The target was a PRD domain-containing protein from Lactococcus.

Target sequence: MNTVEKCIQEQVVSGDIEALKALVSEIEQVFARENLTASELQWKVMINHFDAVIARQLSGEKLPEMDSSLFADLSEQSMQLAREVAGSIKVIEESEIFLIAVHMENVLGNIN

Starting minibinder sequence: MTREEFLELAERILEKAKREGFKYTKEDFIVILLGFLYKNFPGIPDEKMQEYFDEFSKLIDEVIG

Co-folded model of the target and the binder:
């Protein structure tokens, strides 16, 4: 069982496990395209967070608006990757996109 | 910035969030604190990241309850 499969198996799912698996597969394809590798810990954090994103989409619950200054230093590449991933599951709220971009920034930081 | 100085900053961020009344899950707060972690320590290795996650979990419980 590979790292991503293990992280999904360990997740206590509050949303939709099939939607979570599909989203993770999409992210793996994005990472492969960009020549990025996330660590096991980074995957665990992302998968846990994405389960919450999916659960909010199912319930219709919205994140409160977030002070964008908290995220002003996220790179353009991180935001671009986050918008692509969010778009694949039709997430348009900026608060969600900023949190996804944190994950992208973390994974981009692995290169250095 | 030292680890202790960073954790003080993280606490002030959580206190601000609490004071302004926004409510996120513990998982969402971990992601927010991750943003500040990578801003201050780009390229942080996994073992240091794990130490911060343990401290984040404790800090969130102390501040947000």
């Amino acid at each position: 069982m590979n790292t991503v499969e293990k992280c999904i198996q360990e997740q206590v799912v509050s949303g939709d496990i099939e939607a979570l698996k599909a989203l993770v597969s999409e992210i793996e394809q994005v990472f492969a395209r960009e020549n990025l590798t996330a660590s096991e810990l980074q995957w665990k954090v992302m998968i846990n967070h994405f389960d919450a994103v999916i659960a909010r989409q199912l319930s219709g619950e919205k994140l409160p608006e977030m002070d964008s200054s908290l995220f002003a230093d996220l790179s353009e590449q991180s935001m671009q990757l986050a918008r692509e991933v969010a778009g694949s599951i039709k997430v348009i709220e900026e608060s969600e996109i900023f949190l996804i971009a944190v994950h992208m920034e973390n994974v981009l930081g692995n290169i250095n | 910035m030292t680890r202790e100085e960073f954790l003080e900053l993280a606490e002030r961020i959580l206190e601000k969030a609490k004071r302004e009344g926004f409510k996120y899950t513990k998982e969402d707060f971990i992601v927010i604190l991750l943003g500040f972690l990578y801003k201050n320590f780009p390229g942080i290795p996994d073992e240091k990241m794990q130490e911060y996650f343990d401290e984040f979990s404790k800090l969130i419980d102390e501040v947000i309850g």

Every structure and binding outcome here was predicted by computer, and none was measured in an experiment.

## Mutant 1: D46A

D46A removed a negative charge from the binder's third helix. The starting design, which served as the template until a mutant outranked it, could not be placed reliably on the target, so Asp46 had no known partners. Put simply, D46A was predicted to make the binder stick less tightly. The mutant's placement was also uncertain, leaving no contacts to explain why.

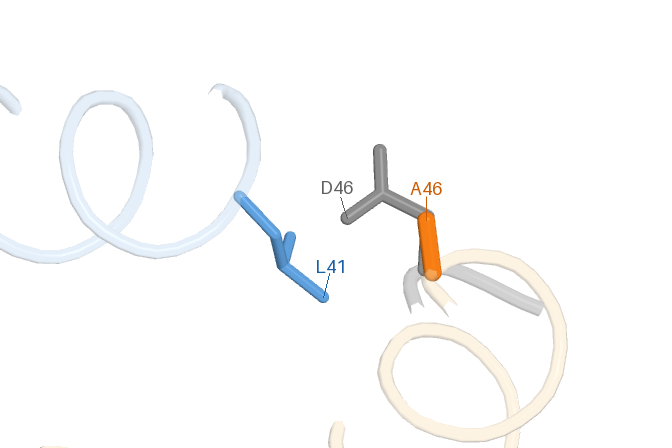
D46A near target Leu41, with the old binder laid onto the new pose, the old side chain in gray, the new one in orange and the target in blue. In every panel, a dashed line is a polar contact in that particular model; the description keeps to bonds found in a majority of the models.

## Mutant 2: E27H and D28Q

E27H and D28Q replaced neighboring acidic residues in the binder's second helix, neither with known contacts. Carrying both, the binder was probably weaker than the template, according to the prediction. It still had no dependable pose, and neither mutation could be blamed alone.

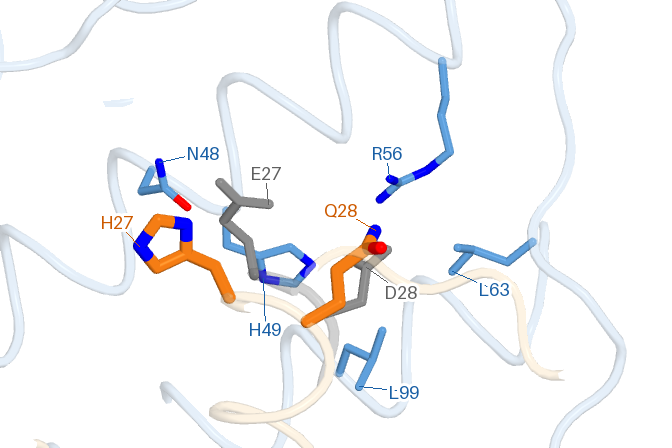
E27H and D28Q with target Asn48, His49, Arg56, Leu63 and Leu99.

## Mutant 3: K23R and I32V

K23R kept a positive charge in a binder loop, while I32V shortened a hydrophobic side chain in the second helix. This mutant's binding was computed to be weaker than the template's. Neither design offered trustworthy contacts, and the effects of the mutations could not be separated.

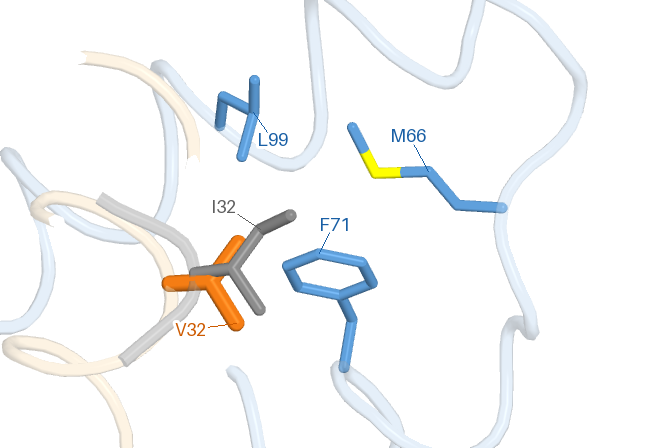
I32V with target Met66, Phe71 and Leu99.

## Mutant 4: L34K

L34K put a charged lysine in place of Leu34 in the binder's second helix. In short, it loosened predicted binding. No reliable interface emerged, though a charge may have been unwelcome at a hydrophobic position.

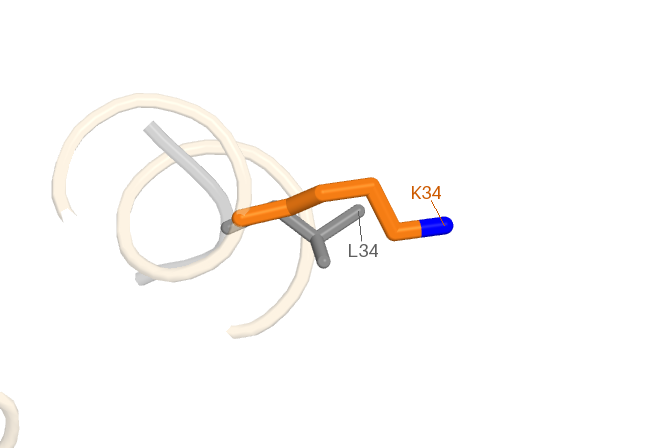
L34K, with the old binder laid onto the new pose and no target residue near enough to draw.

## Mutant 5: L34P

L34P exchanged the same leucine for proline. With it, the binder was expected to be weaker than the template. Its placement stayed unresolved, but proline tends to disrupt helices, and both replacements of Leu34 may have sacrificed useful packing.

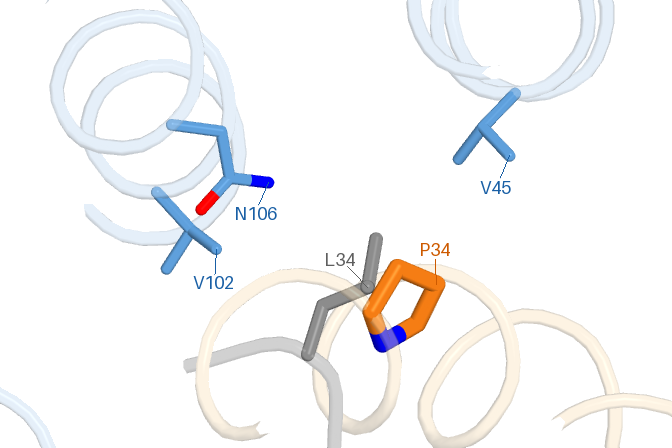
L34P with target Val45, Val102 and Asn106.

## Mutant 6: Q50D

Q50D swapped neutral Gln50, in the binder's third helix, for a shorter, acidic residue. Modelled binding for this variant fell below that of the template. Without a credible pose before or after, the cause remained open.

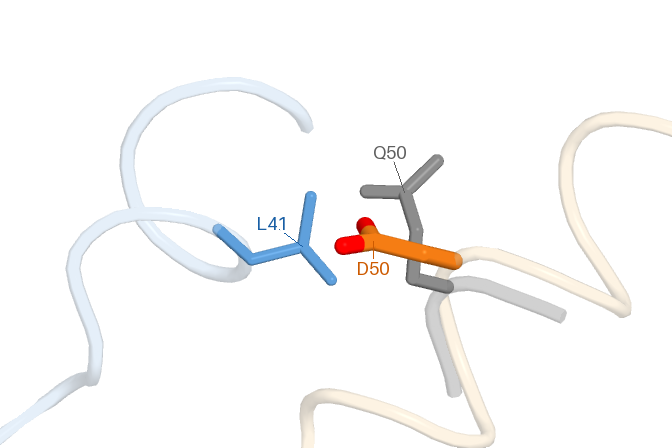
Q50D with target Leu41.

## Mutant 7: K39Y

K39Y replaced Lys39 in the binder's second helix, whose partners were unknown, with an uncharged aromatic residue. Simply put, the binder was predicted to hold on less tightly. Again there were no dependable contacts to interpret, and the starting design remained the template.

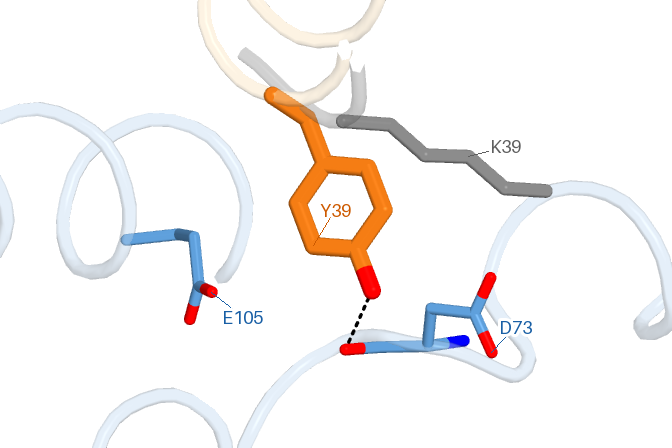
K39Y with target Asp73 and Glu105.

## Mutant 8: K39R

K39R changed the same lysine to arginine, another positively charged residue. Carrying it, the binder was predicted to be far stronger, and it became the template.

The complex now had a well-defined pose. Binder Arg39 formed a salt bridge with target Asp73, hydrogen-bonded to the backbone of Leu70, and rested against Asp73, Leu74 and Glu105. Arginine's broad, charged tip can engage an acid and a backbone carbonyl at once, which may have helped settle this previously unanchored binder.

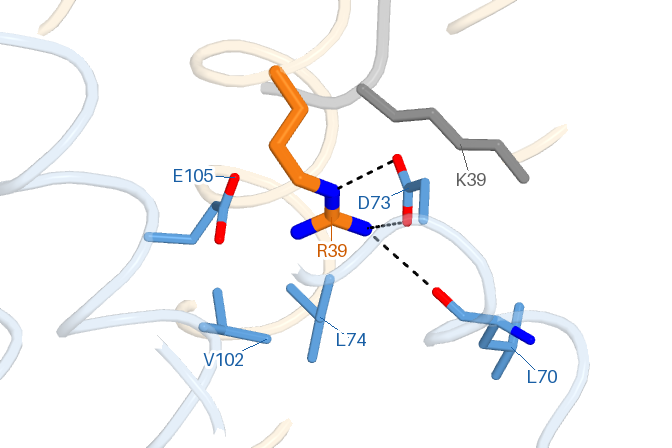
K39R with target Leu70, Asp73, Leu74, Val102 and Glu105.

## Mutant 9: F36V

F36V shrank the binder's Phe36, a second-helix residue that lay against target Leu70. This variant's predicted binding was weaker than the template's.

Val36 made no lasting contact with the target. Elsewhere, binder Ile30, Ile32 and Tyr38 lost contacts, while Lys16, Asp46 and Met49 gained others. Valine was perhaps too short to reach Leu70, and its branching close to the backbone is a poor fit for helices.

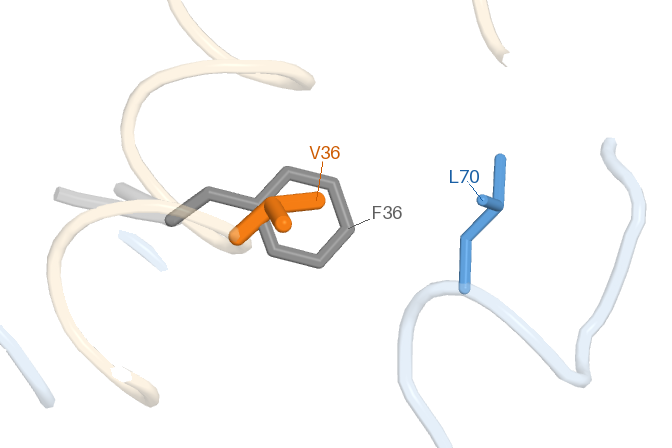
F36V with target Leu70.

## Mutant 10: D28E

D28E lengthened Asp28, in the binder's second helix, which formed a salt bridge with target Arg56 and touched Leu99. In plain terms, the mutation weakened the computed grip.

Glu28 lay against target Leu63 and Leu99 without the salt bridge. Binder Tyr24 also lost contacts with the target loop from Leu63 to Glu65, although binder Lys16 and Phe22 gained some nearby. The extra length may have unsettled a close fit.

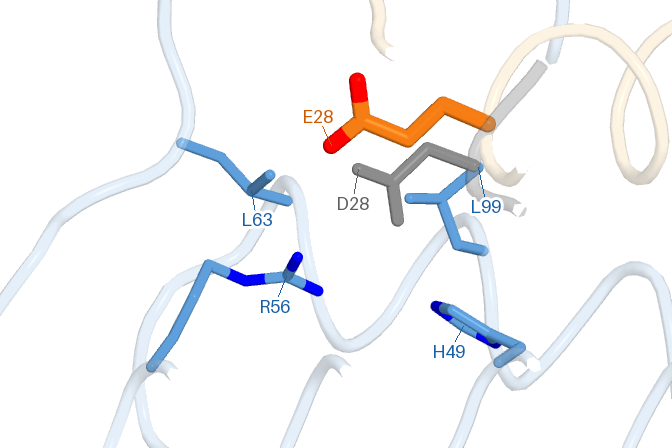
D28E with target His49, Arg56, Leu63 and Leu99.

## Mutant 11: F22K

F22K put lysine in place of Phe22, a binder loop residue that leaned on target Pro64. With this mutation, the binder was expected to be stronger than the template, and F22K was carried forward.

Lys22 still touched Pro64 and added a hydrogen bond to the backbone of target Glu65. A flexible hydrocarbon stem with a polar tip probably suited a loop that offered both a proline ring and accessible backbone.

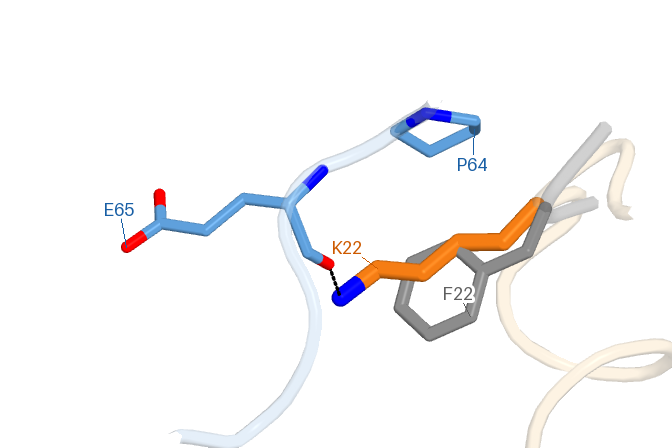
F22K with target Pro64 and Glu65.

## Mutant 12: I32L

I32L moved the branch point of Ile32, which reached from the binder's second helix to target Met66 and Leu99. This variant's modelled binding was on par with the template's, so Ile32 stayed.

Leu32 touched target Leu70 and Phe71 instead, apparently trading one hydrophobic patch for another of similar value.

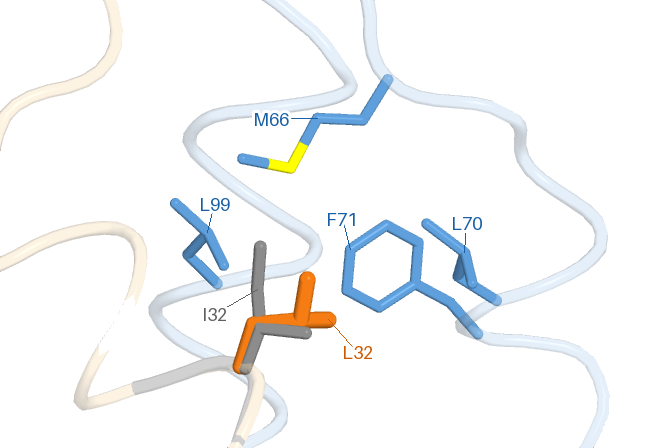
I32L with target Met66, Leu70, Phe71 and Leu99.

## Mutant 13: Y24L

Y24L replaced the binder's Tyr24, a loop residue that lay across target Leu63, Pro64 and Met66 and hydrogen-bonded to the Glu65 backbone. Put simply, the mutant was predicted to stick less tightly.

Leu24 reached only Pro64, and binder Ile32 lost touch with target Met66. This target loop seemed to need tyrosine's broad ring and hydrogen bonding more than hydrophobicity alone.

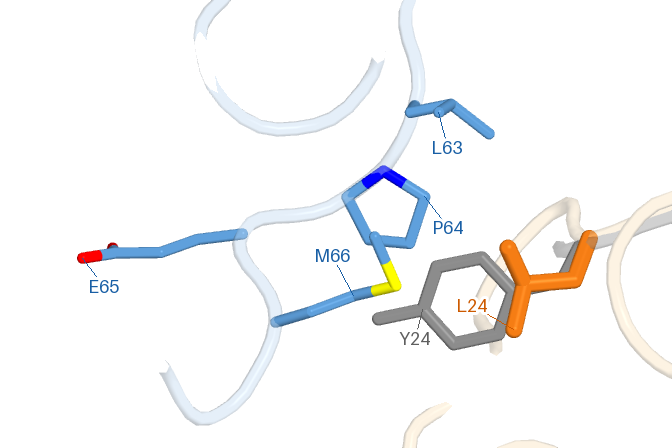
Y24L with target Leu63, Pro64, Glu65 and Met66.

## Mutant 14: D28E

D28E was now made on the template containing Lys22, where binder Asp28 still paired with target Arg56 and touched Leu99. Carrying glutamate, the binder was predicted to be far weaker.

This time Glu28 kept the salt bridge and contacted target Leu63, Met66 and Leu99, while binder Lys16 paired with target Asp67. However, binder Lys22, Tyr24 and Glu27 lost their packing against target Pro64, Leu63 and Asn48, respectively. A broken salt bridge could not explain both D28E results, so disturbance of neighboring contacts was the likelier common cause.

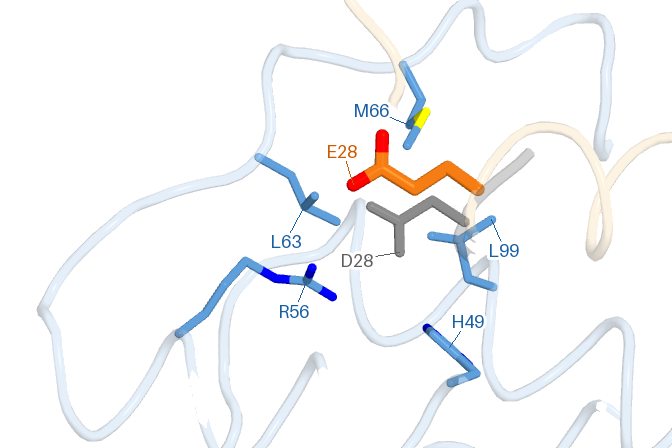
D28E with target His49, Arg56, Leu63, Met66 and Leu99.

## Mutant 15: Y38L

Y38L removed the ring of Tyr38, which extended from the binder's second helix to target Gln42 and Asn106. Binding of this variant was computed to be stronger, making it the new template.

Leu38 sat against target Glu105 and Asn106. Binder Leu34 now reached target Val102 and Asn106, and binder Asp46 hydrogen-bonded to target Ser39, though the binder's Ile30, Ile32 and Arg39 gave up some packing. The smaller side chain may have let the second helix settle closer to the target helix bearing Val102.

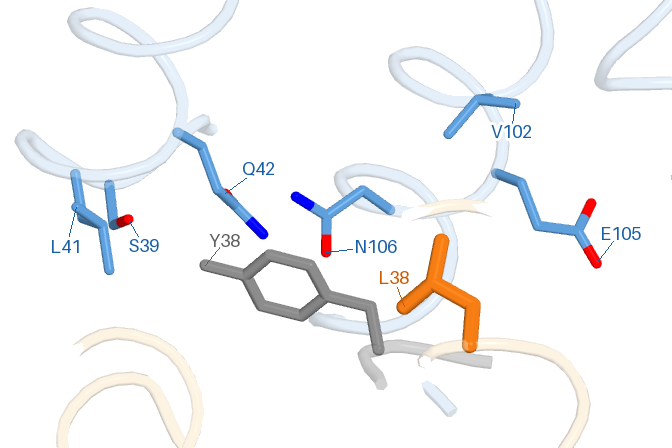
Y38L with target Ser39, Leu41, Gln42, Val102, Glu105 and Asn106.

## Mutant 16: F36N

F36N placed a small polar residue where binder Phe36 met target Leu70. In short, the binder was predicted to stick about as before, and the template was kept.

Asn36 only grazed Leu70, and binder Met49 lost contact with target Asn106. The aromatic ring thus looked dispensable, suggesting that valine's earlier penalty came from its shape or from the template it was tried in.

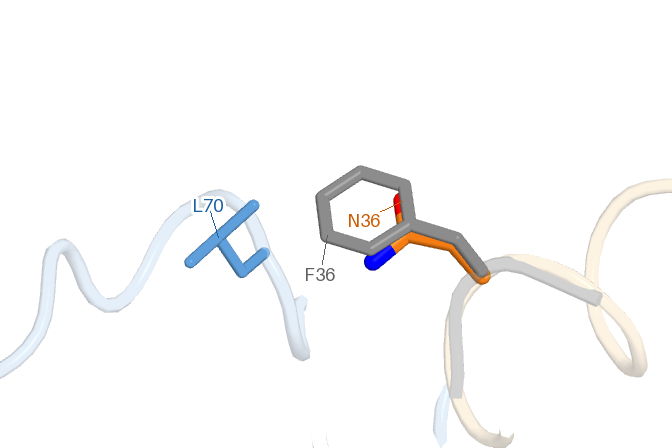
F36N with target Leu70.

## Mutant 17: F36Q and F53L

F36Q changed the same phenylalanine beside target Leu70, and F53L replaced Phe53, which reached from the binder's third helix to target Leu41 and Val45. With the pair, the binder was expected to be stronger than the template, and both were carried forward.

Gln36 hydrogen-bonded to the Leu70 backbone, while Leu53 kept only the Leu41 contact. Binder Ile13 gained contact with target Leu70, as binder Lys22 left target Pro64 and binder Leu34 left target Asn106. Glutamine's longer reach than asparagine may have helped, but neither mutation was tested alone.

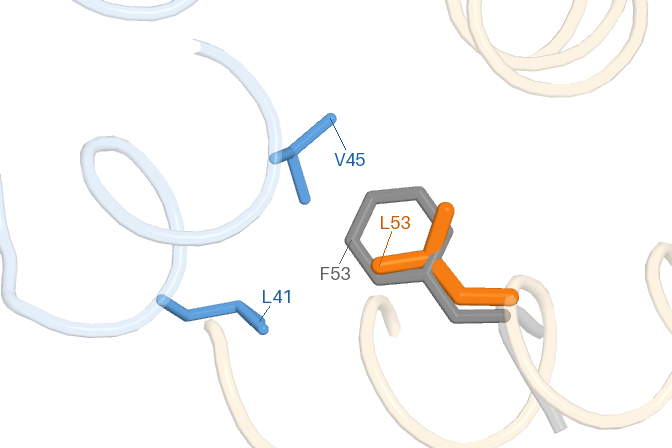
F53L with target Leu41 and Val45.

## Mutant 18: R39K

R39K restored lysine at binder position 39, where arginine lay against target Asp73, formed a salt bridge with it and hydrogen-bonded to the backbones of Ser69 and Leu70. This variant's predicted binding was about level with the template's, so Arg39 stayed.

Lys39 kept the Asp73 interactions but lost the backbone bonds. Those bonds may have mattered less once other mutations supported the interface, which would explain why the same choice had counted for so much earlier.

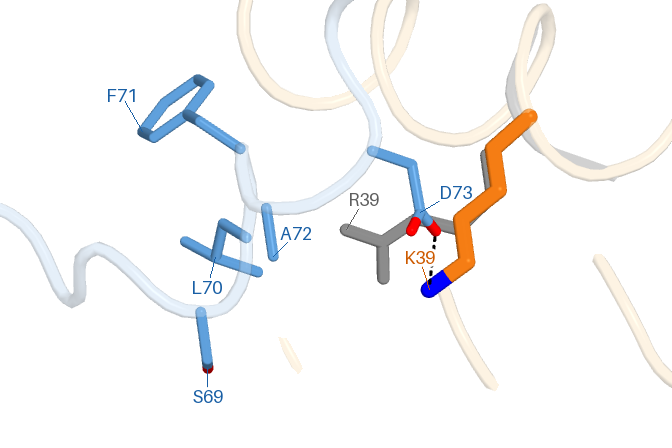
R39K with target Ser69, Leu70, Phe71, Ala72 and Asp73.

## What this target wanted from a binder

The best design was mutant 17, carrying F22K, F36Q, Y38L, K39R and F53L. It ranked far above the start in predicted binding, and its interface was modelled with confidence.

Final sequence: MTREEFLELAERILEKAKREGKKYTKEDFIVILLGQLLRNFPGIPDEKMQEYLDEFSKLIDEVIG

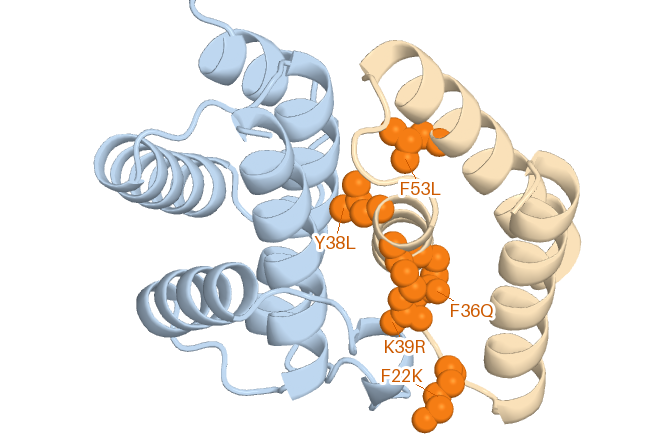
The final complex, with the target in pale blue, the binder in pale orange and side chains that differ from the start as orange spheres.

The predictions favored a hydrophobic center on the binder's second helix. Val31 nestled among target His49, Leu99, Val102 and His103, flanked by binder Ile32 against target Met66 and binder Leu34 against target Val102. Leucine did as well as isoleucine at binder position 32, and better than tyrosine at 38. On the third helix, Asp46, Met49, Gln50 and Leu53 gathered around target Leu41.

Around that center, the predictions favored well-fitted polar side chains: a short aspartate at binder position 28 for target Arg56, and a positive charge at 39 for target Asp73, with arginine the safer choice across templates. Exposed target backbone offered further holds, at Glu65 for binder Lys22 and Tyr24, and at Leu70 for binder Gln36, which was assessed only together with Leu53.

In the binder, the predictions argued against glutamate at 28, leucine at 24, lysine or proline at 34, valine at 36, tyrosine at 39, alanine at 46 and aspartate at 50, although several of these were judged without a reliable pose. Shape seemed to matter alongside charge, since K39R and D28E both preserved charge yet produced the largest predicted changes, in opposite directions.